Student: The target is a bacterial antibiotic biosynthesis monooxygenase, with this sequence: MSKTALYVRLEAKPEKAKEVEEFLKNALPLVLAESETITWYALKFTDTAFGIFDSFSSEDGRNSHLKGKVADALFAVADDLLAEQPVIIPVDLLASKIGAESEVAGAQSVNTKKYGLRFIDGL

The starting binder is an antibody Fv with a heavy chain (HC) and a light chain (LC): VH: QVQLVQSGAEVKKPGSSVKVSCKASGGTLTDRFVHWVRQAPGQGLEWIGRILAKYGTTFYNQKFKGRATITADKSTSTAYMELSSLRSEDTAVYYCARSSERSERGIAYWGQGTLVTVSS VL: QIQLTQSPSSLSASVGDRVTITCSASSSIFFMYWYQQKPGKAPKAWIYYTDDLASGVPSRFSGSGSGTDYTLTISSLQPEDFATYYCQQSDIYPLTFGGGTKVEIK

This is the structural model for those sequences.
């Protein structure tokens, strides 16, 4: 099966950082409607640096997400909220582990902030 | 069906400005990208910039920096593109075009074009 | 910033021929968009998202590709397909177009 994912980097305008955070939180219901999107994580790295990591059942699933309502909404607000254009990187998922909490759809995953930049130097 | 109707052809002298209008009917311009694209005689398509009127945000092709101004009037569903400091190489058909209902990133509806001729 | 190189710049083909137009991007993108333009007319949307035909586009047209290399194919050329075809990308501003491919009927 395909190991398809995306990594998205979002650099907020300093005065719009709260709005970017709220945008990411409010996107969750749209993502939950996407049957081909298997995992989706909204990430905060710094006060102004945000991201999305998501994975899909196939390349077709990734393309459907990229054509979908979350992507359209992001594209529509990017100029207002972001200091730079979004960086969207297709990635191969090399390995994964999903614990018991992730078995419940929409459940909060293990907080990836705990394993973020401080744990892994250079990120 | 959305239709975009542009203002009529213009003949301009070098150094002057032109402002082209683009009025939508059968739909709205406020929540979709409106692009401006030009085509010099016998040449390809060149993107000038676009506006999203809902947020009042614009993005310009750097080639036109300082010369192009794109605006919109939400109450009349009309977009405008003004190009200043005209030169002979600005002679072109100028199109307005609205993004697709199928995608914010696709362009679906094109106006009929406005010929702007710059000659002395 | 993404340059699109279309090939060929023009071609002549007979009715019924299979025609392929290519568009190469200077860096990887997710999707290609295609437009048809007839002389004296505005462009028409033809293909969205690499392979999604616009409304009213005949099924003899198809699009494909990924990364930097994309194609538009006409499986059996018809007289009404005489036009110039442009590729376009929207992944990163500025939006850019290919130089166009003029399709002429022999």
């Amino acid at each position: 099966m395909s190991k398809t994912a995306l990594y998205v980097r979002l650099e907020a305008k300093p005065e719009k950082a709260k709005e970017v955070e709220e945008f990411l939180k409010n996107a969750l219901p749209l993502v939950l409607a996407e049957s081909e999107t298997i995992t989706w994580y909204a990430l905060k790295f710094t006060d102004t640096a945000f991201g999305i990591f998501d994975s899909f059942s196939s390349e077709d699933g990734r393309n459907s997400h990229l054509k979908g309502k979350v992507a359209d909404a992001l594209f529509a607000v990017a100029d207002d909220l972001l200091a730079e254009q979004p960086v969207i990187i297709p990635v191969d998922l090399l390995a994964s582990k999903i614990g018991a909490e992730s078995e419940v759809a929409g459940a909060q995953s293990v907080n990836t902030k705990k394993y973020g930049l401080r744990f892994i130097d250079g990120l | 069906q959305v239709q975009l109707v542009q203002s009529g052809a213009e003949v301009k002298k070098p150094g002057s400005s032109v402002k082209v209008s683009c009025k939508a009917s059968g739909g709205t311009l406020t929540d979709r990208f409106v692009h401006w694209v030009r085509q010099a005689p016998g040449q390809g398509l060149e993107w000038i910039g676009r506006i999203l009127a809902k947020y009042g945000t614009t993005f310009y092709n750097q080639k036109f920096k300082g010369r192009a101004t794109i605006t919109a009037d939400k109450s009349t569903s009309t977009a405008y593109m003004e190009l200043s400091s005209l030169r002979s190489e600005d002679t072109a058909v100028y199109y307005c075009a609205r993004s697709s209902e199928r995608s914010e990133r696709g362009i679906a509806y094109w106006g009929q074009g406005t010929l702007v001729t710059v000659s002395s | 910033q993404i340059q699109l190189t279309q090939s060929p710049s023009s071609l002549s083909a007979s009715v019924g021929d299979r025609v392929t137009i290519t568009c190469s991007a200077s860096s990887s993108i997710f999707f290609m968009y295609w437009y048809q333009q007839k002389p004296g007319k505005a462009p028409k949307a033809w293909i969205y998202y690499t392979d999604d035909l616009a409304s009213g586009v005949p099924s003899r047209f198809s699009g494909s590709g990924s990364g930097t290399d994309y194609t538009l194919t006409i499986s059996s050329l018809q007289p009404e397909d005489f036009a110039t075809y442009y590729c376009q990308q929207s992944d990163i501003y500025p939006l850019t177009f290919g130089g166009g491919t003029k399709v002429e009927i022999k």

Where do they meet?

Tutor: All the complexes here are computed models, so the binding outcomes are predictions too, not measurements. Numbering runs sequentially along each chain.

The site is largely helical. HC loops face the target's acidic Asp72, Asp79 and Asp80 and nonpolar Phe75, Ala76 and Val77. LC loops cover target Leu66, Lys67 and Gln85, with LC Phe30 reaching Ile88 and Pro90.

Student: The first round changes LC phenylalanine 31 to glutamate. The ring rests against target Asn63, Leu66 and Lys67. What happens?

Tutor: The edit is predicted to weaken binding greatly, and no reliable pose emerges. Glutamate probably cannot replace the ring's nonpolar packing, even with a lysine nearby. The start remains the parent, the best design so far.

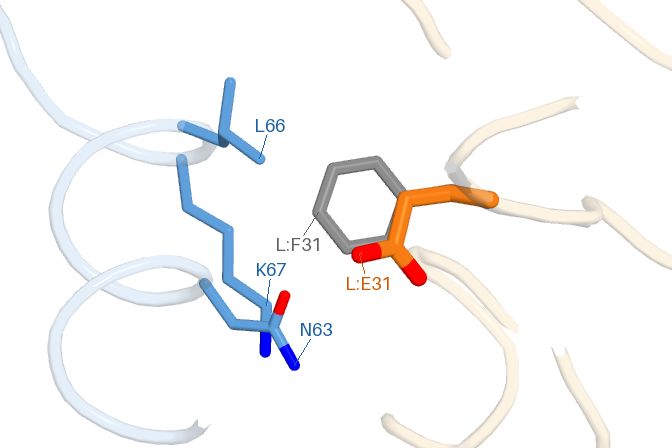
LC phenylalanine 31 (gray) to glutamate (orange), laid onto the parent's pose, with target Asn63, Leu66 and Lys67 in blue. In every panel, a dashed line is a polar contact in that particular model; the text follows the consensus of the predictions, so the two can differ.

Student: What about HC threonine 57 to tyrosine? The threonine lies against target Asp79 and Asp80.

Tutor: Predicted binding is much weaker, so threonine stays. There is no dependable pose to inspect, but the ring may be too bulky here.

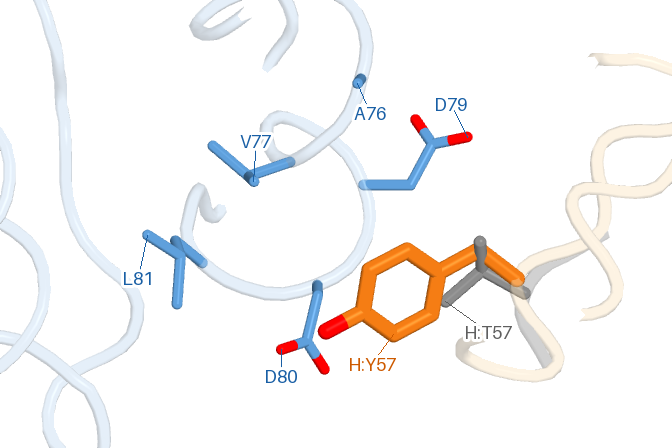
HC threonine 57 to tyrosine, laid onto the parent's pose, with target Ala76, Val77, Asp79 and Asp80.

Student: And HC glutamate 104 to valine? It sits in the third HC loop, touching target Asp72.

Tutor: This is predicted to strengthen binding, and the variant becomes the parent. Valine nestles against target Asp72, Phe75 and Ala76, with a backbone hydrogen bond to Asp72. HC Ser103 also bonds to Asp72, and LC Asp51 gains a salt bridge to target Lys67, though HC Phe33 and LC Tyr93 lose Phe75. Replacing an acid beside another acid with a group suited to the nonpolar patch probably helps.

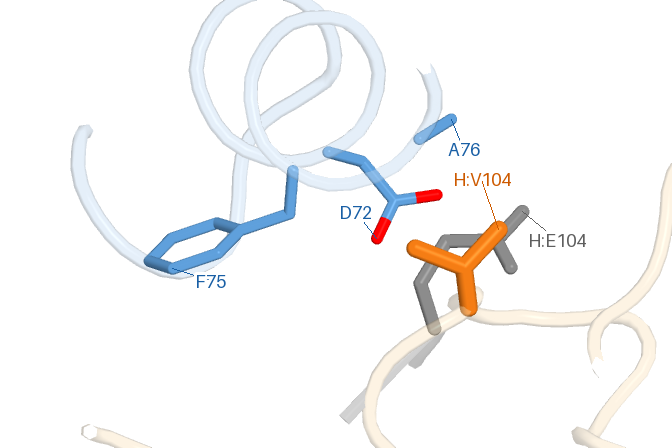
HC glutamate 104 to valine, with target Asp72, Phe75 and Ala76.

Student: LC Asp52 forms a salt bridge with target Lys67. How does aspartate 52 to tyrosine fare?

Tutor: It is predicted to weaken binding and is dropped. Tyrosine finds no lasting contact, and LC Asp51 also loses its bridge, although HC Phe59 now touches target Asp79. The lost charge pairing around Lys67 is the likely cost.

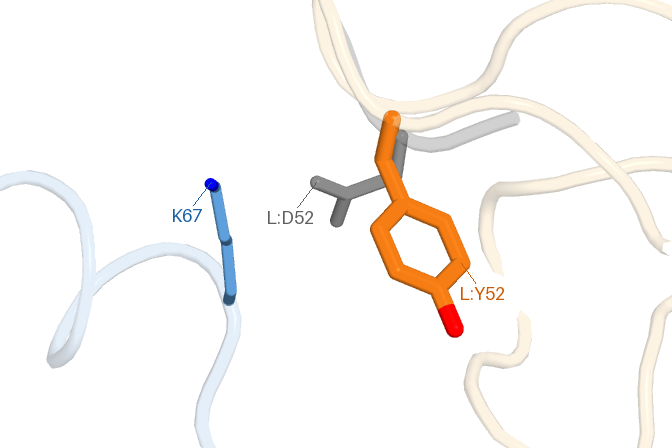
LC aspartate 52 to tyrosine, with target Lys67.

Student: HC Arg50 forms a salt bridge with target Asp79. What of arginine 50 to serine?

Tutor: Binding is predicted to weaken sharply, so arginine stays. The variant has no trustworthy pose. Serine is short and neutral, and presumably leaves Asp79 without an important partner.

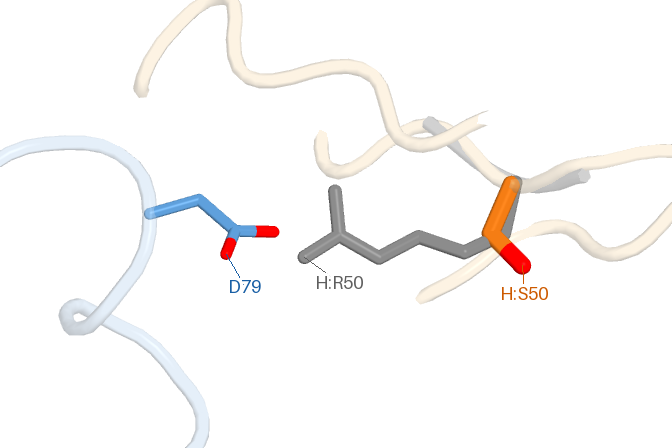
HC arginine 50 to serine, laid onto the parent's pose, with target Asp79.

Student: Next is LC aspartate 91 to glutamate, at a position that only grazes target Phe75.

Tutor: Predicted binding is about the same, and the parent stands. Glutamate just brushes target Phe75 and Gln85, so the extra length seems to add little.

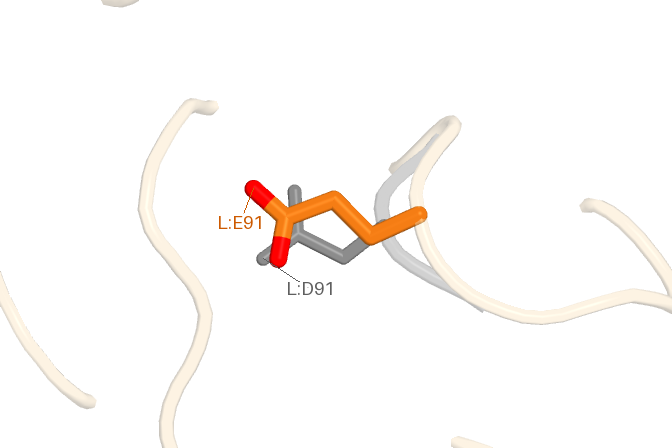
LC aspartate 91 to glutamate, with no target residue near enough to draw.

Student: And HC arginine 102 to lysine? The arginine scarcely reaches target Asp72.

Tutor: No real change is predicted, so the edit is not kept. Lysine is just as marginal and preserves the charge. LC Asp51 loses its bridge to target Lys67 without apparent cost.

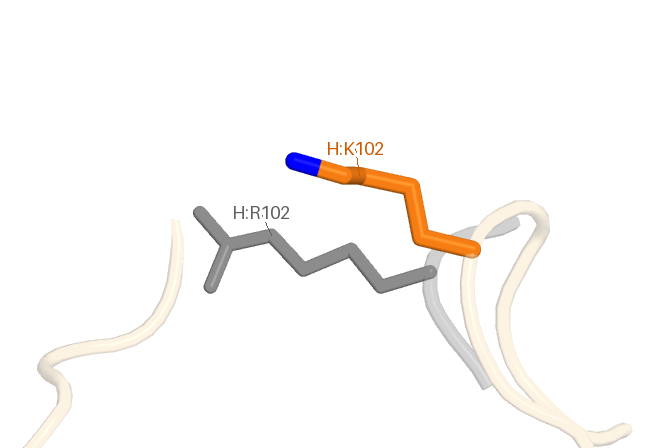
HC arginine 102 to lysine, with no target residue near enough to draw.

Student: HC Val104 touches target Asp72, Phe75 and Ala76, and its backbone bonds to Asp72. What does valine 104 to proline do?

Tutor: It is predicted to weaken binding, and valine is retained. Proline touches only Asp72, and both the backbone bond and the bond from HC Ser103 disappear. Proline has no amide hydrogen to donate, which, with the reduced packing, probably explains the loss.

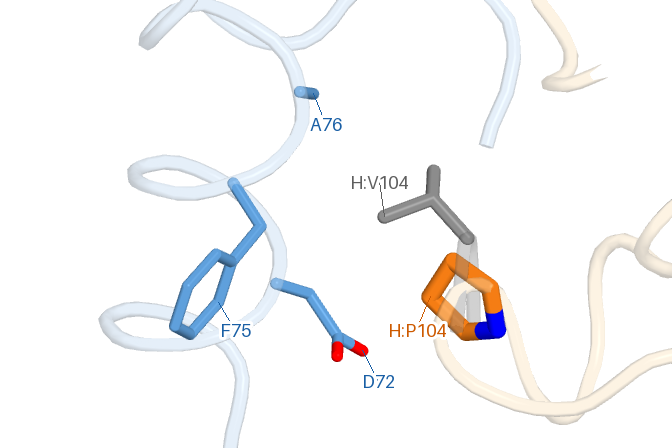
HC valine 104 to proline, with target Asp72, Phe75 and Ala76.

Student: Nearby, HC Gly106 has no consistent target contact. What about glycine 106 to alanine?

Tutor: The edit is predicted to strengthen binding and is carried forward. Alanine has no consistent contact either. HC Thr57 gains a hydrogen bond to target Asp79 but leaves Asp80, while HC Ser103 and Arg105 lose a hydrogen bond and a salt bridge to target Asp72. These contacts do not explain the gain. Alanine may steady the loop by restricting its backbone.

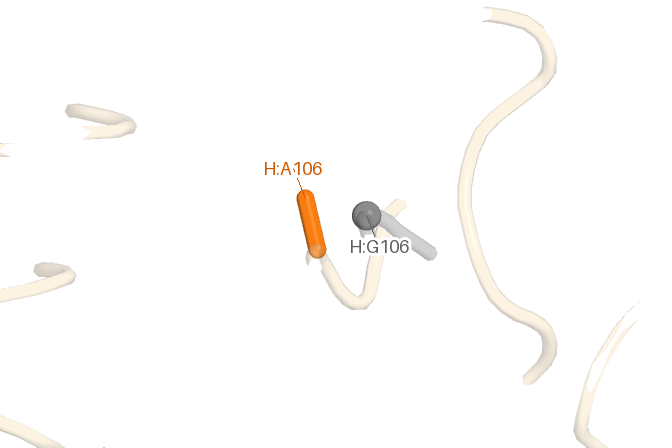
HC glycine 106 to alanine, with no target residue near enough to draw.

Student: Back at the ring against target Asn63, Leu66 and Lys67, what about LC phenylalanine 31 to proline?

Tutor: Predicted binding weakens greatly, and the parent is unchanged. Proline makes no stable contact, and neighboring LC Phe30 leaves target Leu6, Ile88 and Pro90 for Asn63. Proline probably distorts the loop as well as removing the ring.

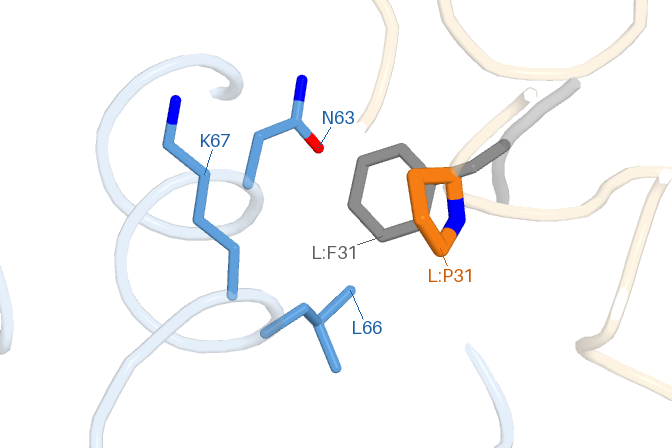
LC phenylalanine 31 to proline, with target Asn63, Leu66 and Lys67.

Student: And LC phenylalanine 31 to threonine, starting from those same contacts?

Tutor: That is predicted to weaken binding too, though less severely, so phenylalanine stays. Threonine has no lasting hold on the target, while LC Phe30 picks up target Arg62. All three replacements suggest that this surface needs a large nonpolar side chain.

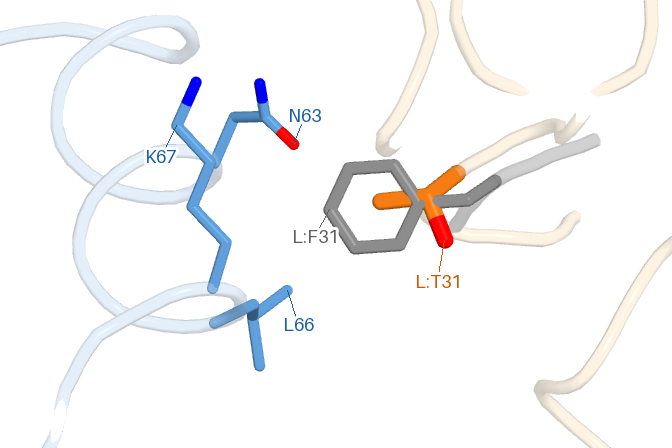
LC phenylalanine 31 to threonine, with target Asn63, Leu66 and Lys67.

Student: In the parent, LC Tyr93 leans on target Gln85. How does tyrosine 93 to arginine do?

Tutor: It is predicted to strengthen binding, giving a new parent. Arginine still lies against Gln85, makes a backbone hydrogen bond to it, and adds a salt bridge to target Asp79. The pose shifts: HC Phe33 meets target Ala76, HC Thr57 moves its hydrogen bond to target Asp80, and LC Phe31 loses target Asn63. A second positive charge at Asp79 is the likely benefit.

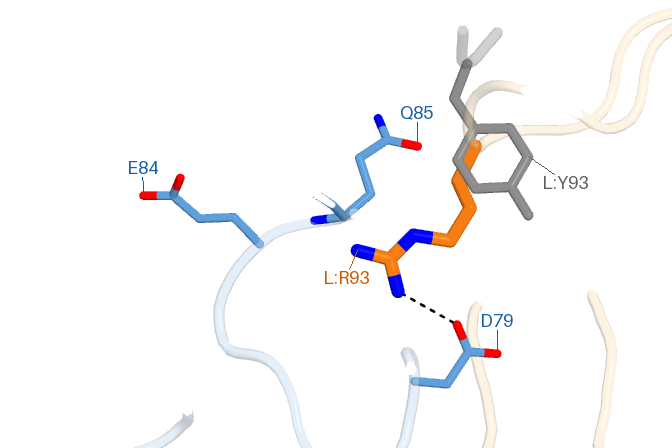
LC tyrosine 93 to arginine, with target Asp79, Glu84 and Gln85.

Student: LC Tyr49 lies along target Lys67. What comes of tyrosine 49 to glutamate?

Tutor: Predicted binding holds level, and tyrosine stays. Glutamate touches Lys67 without forming a salt bridge. At target Asp72, HC Arg32 gains a bridge while HC Ser103, Val104 and Arg105 lose contacts. Either side chain seems adequate beside the lysine.

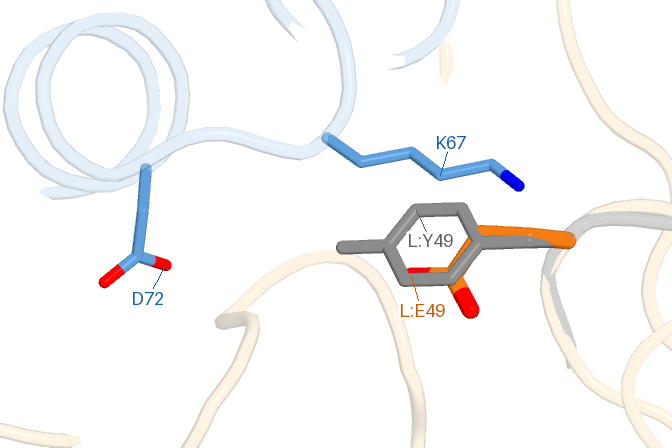
LC tyrosine 49 to glutamate, with target Lys67 and Asp72.

Student: HC Thr57 now touches target Asp79 and Asp80 and hydrogen bonds to the latter. What about threonine 57 to aspartate?

Tutor: Binding is predicted to weaken, so the edit is set aside. Aspartate sits against Asp80 without the hydrogen bond, and the like charges probably repel. A new contact between HC Phe59 and target Asp79 does not appear to compensate.

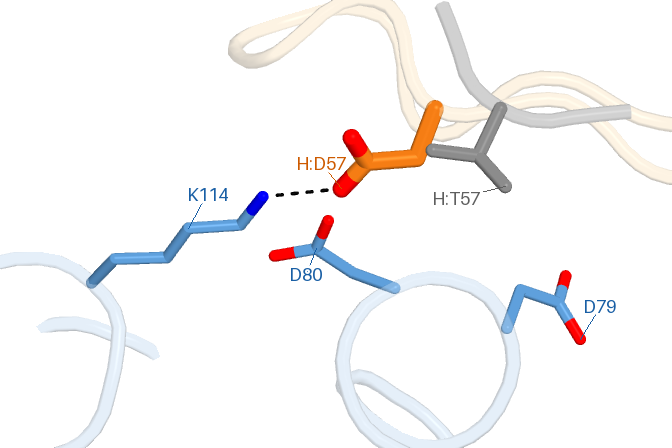
HC threonine 57 to aspartate, with target Asp79, Asp80 and Lys114.

Student: And HC arginine 32 to glycine? The arginine only skims target Leu123.

Tutor: Predicted binding is essentially unchanged, and the parent stands. Glycine has no persistent contact, but there was apparently little to lose.

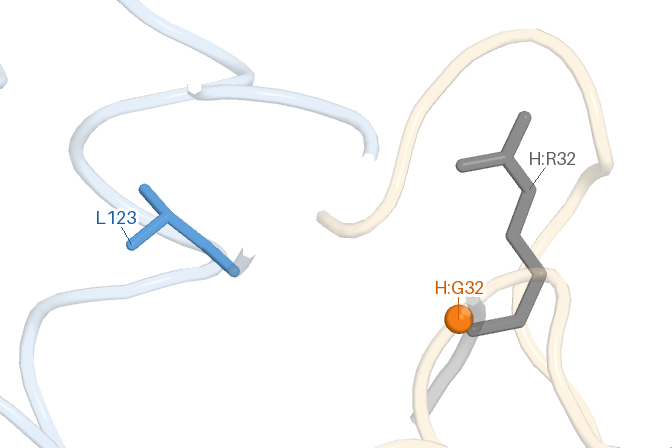
HC arginine 32 to glycine, with target Leu123.

Student: LC Ile92 rests on target Gln85. How does the round with isoleucine 92 to glutamate go?

Tutor: It makes no clear difference to predicted binding, so isoleucine remains. Glutamate keeps the contact, which suggests that it does not require a nonpolar side chain.

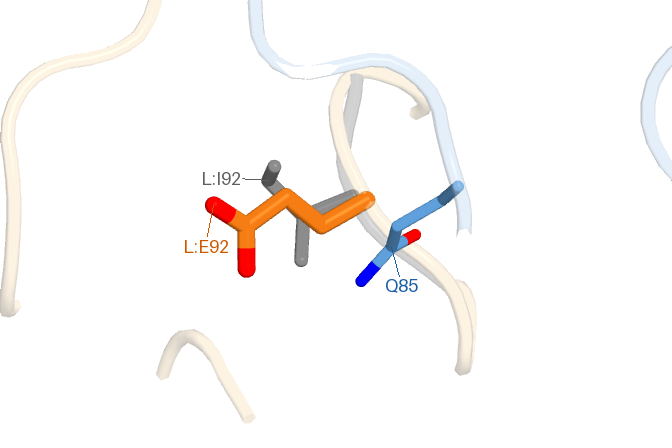
LC isoleucine 92 to glutamate, with target Gln85.

Student: Which design ranks best overall?

Tutor: The one combining HC glutamate 104 to valine, HC glycine 106 to alanine and LC tyrosine 93 to arginine. It is predicted to bind far more strongly than the start. Its interface is confidently modeled, with HC Ser103 and Arg105 again engaging target Asp72. Its sequence is: VH: QVQLVQSGAEVKKPGSSVKVSCKASGGTLTDRFVHWVRQAPGQGLEWIGRILAKYGTTFYNQKFKGRATITADKSTSTAYMELSSLRSEDTAVYYCARSSERSVRAIAYWGQGTLVTVSS VL: QIQLTQSPSSLSASVGDRVTITCSASSSIFFMYWYQQKPGKAPKAWIYYTDDLASGVPSRFSGSGSGTDYTLTISSLQPEDFATYYCQQSDIRPLTFGGGTKVEIK

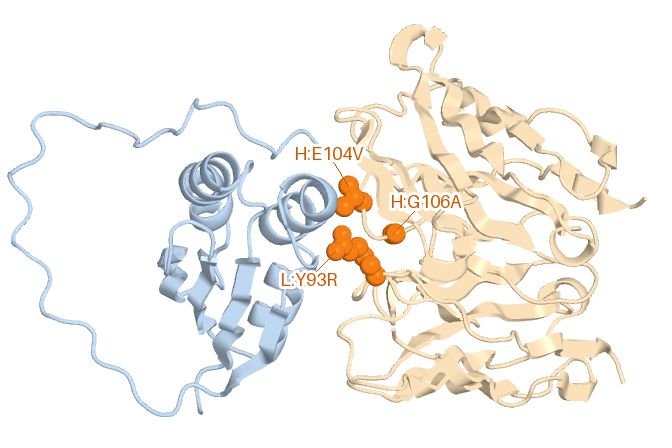
The whole final complex, with the target pale blue, the binder pale orange and side chains that differ from the start as orange spheres.

Student: So what does this target want from a binder?

Tutor: The predictions favor complementary charges: arginines at HC 50 and LC 93 for target Asp79, and aspartate at LC 52 for target Lys67. They favor nonpolar packing from phenylalanine at LC 31 on target Leu66, and from valine at HC 104 on target Phe75 and Ala76, with its backbone free to bond to Asp72. Small, neutral threonine suits HC 57, and alanine outranks glycine at HC 106. HC 32 and 102 and LC 49, 91 and 92 tolerate the edits tried.

They argue against acids at HC 57 or 104, where the target is already acidic, against a bulky ring at HC 57, and against proline at HC 104 or LC 31. The largest predicted losses include giving up the LC Phe31 ring or the HC Arg50 salt bridge.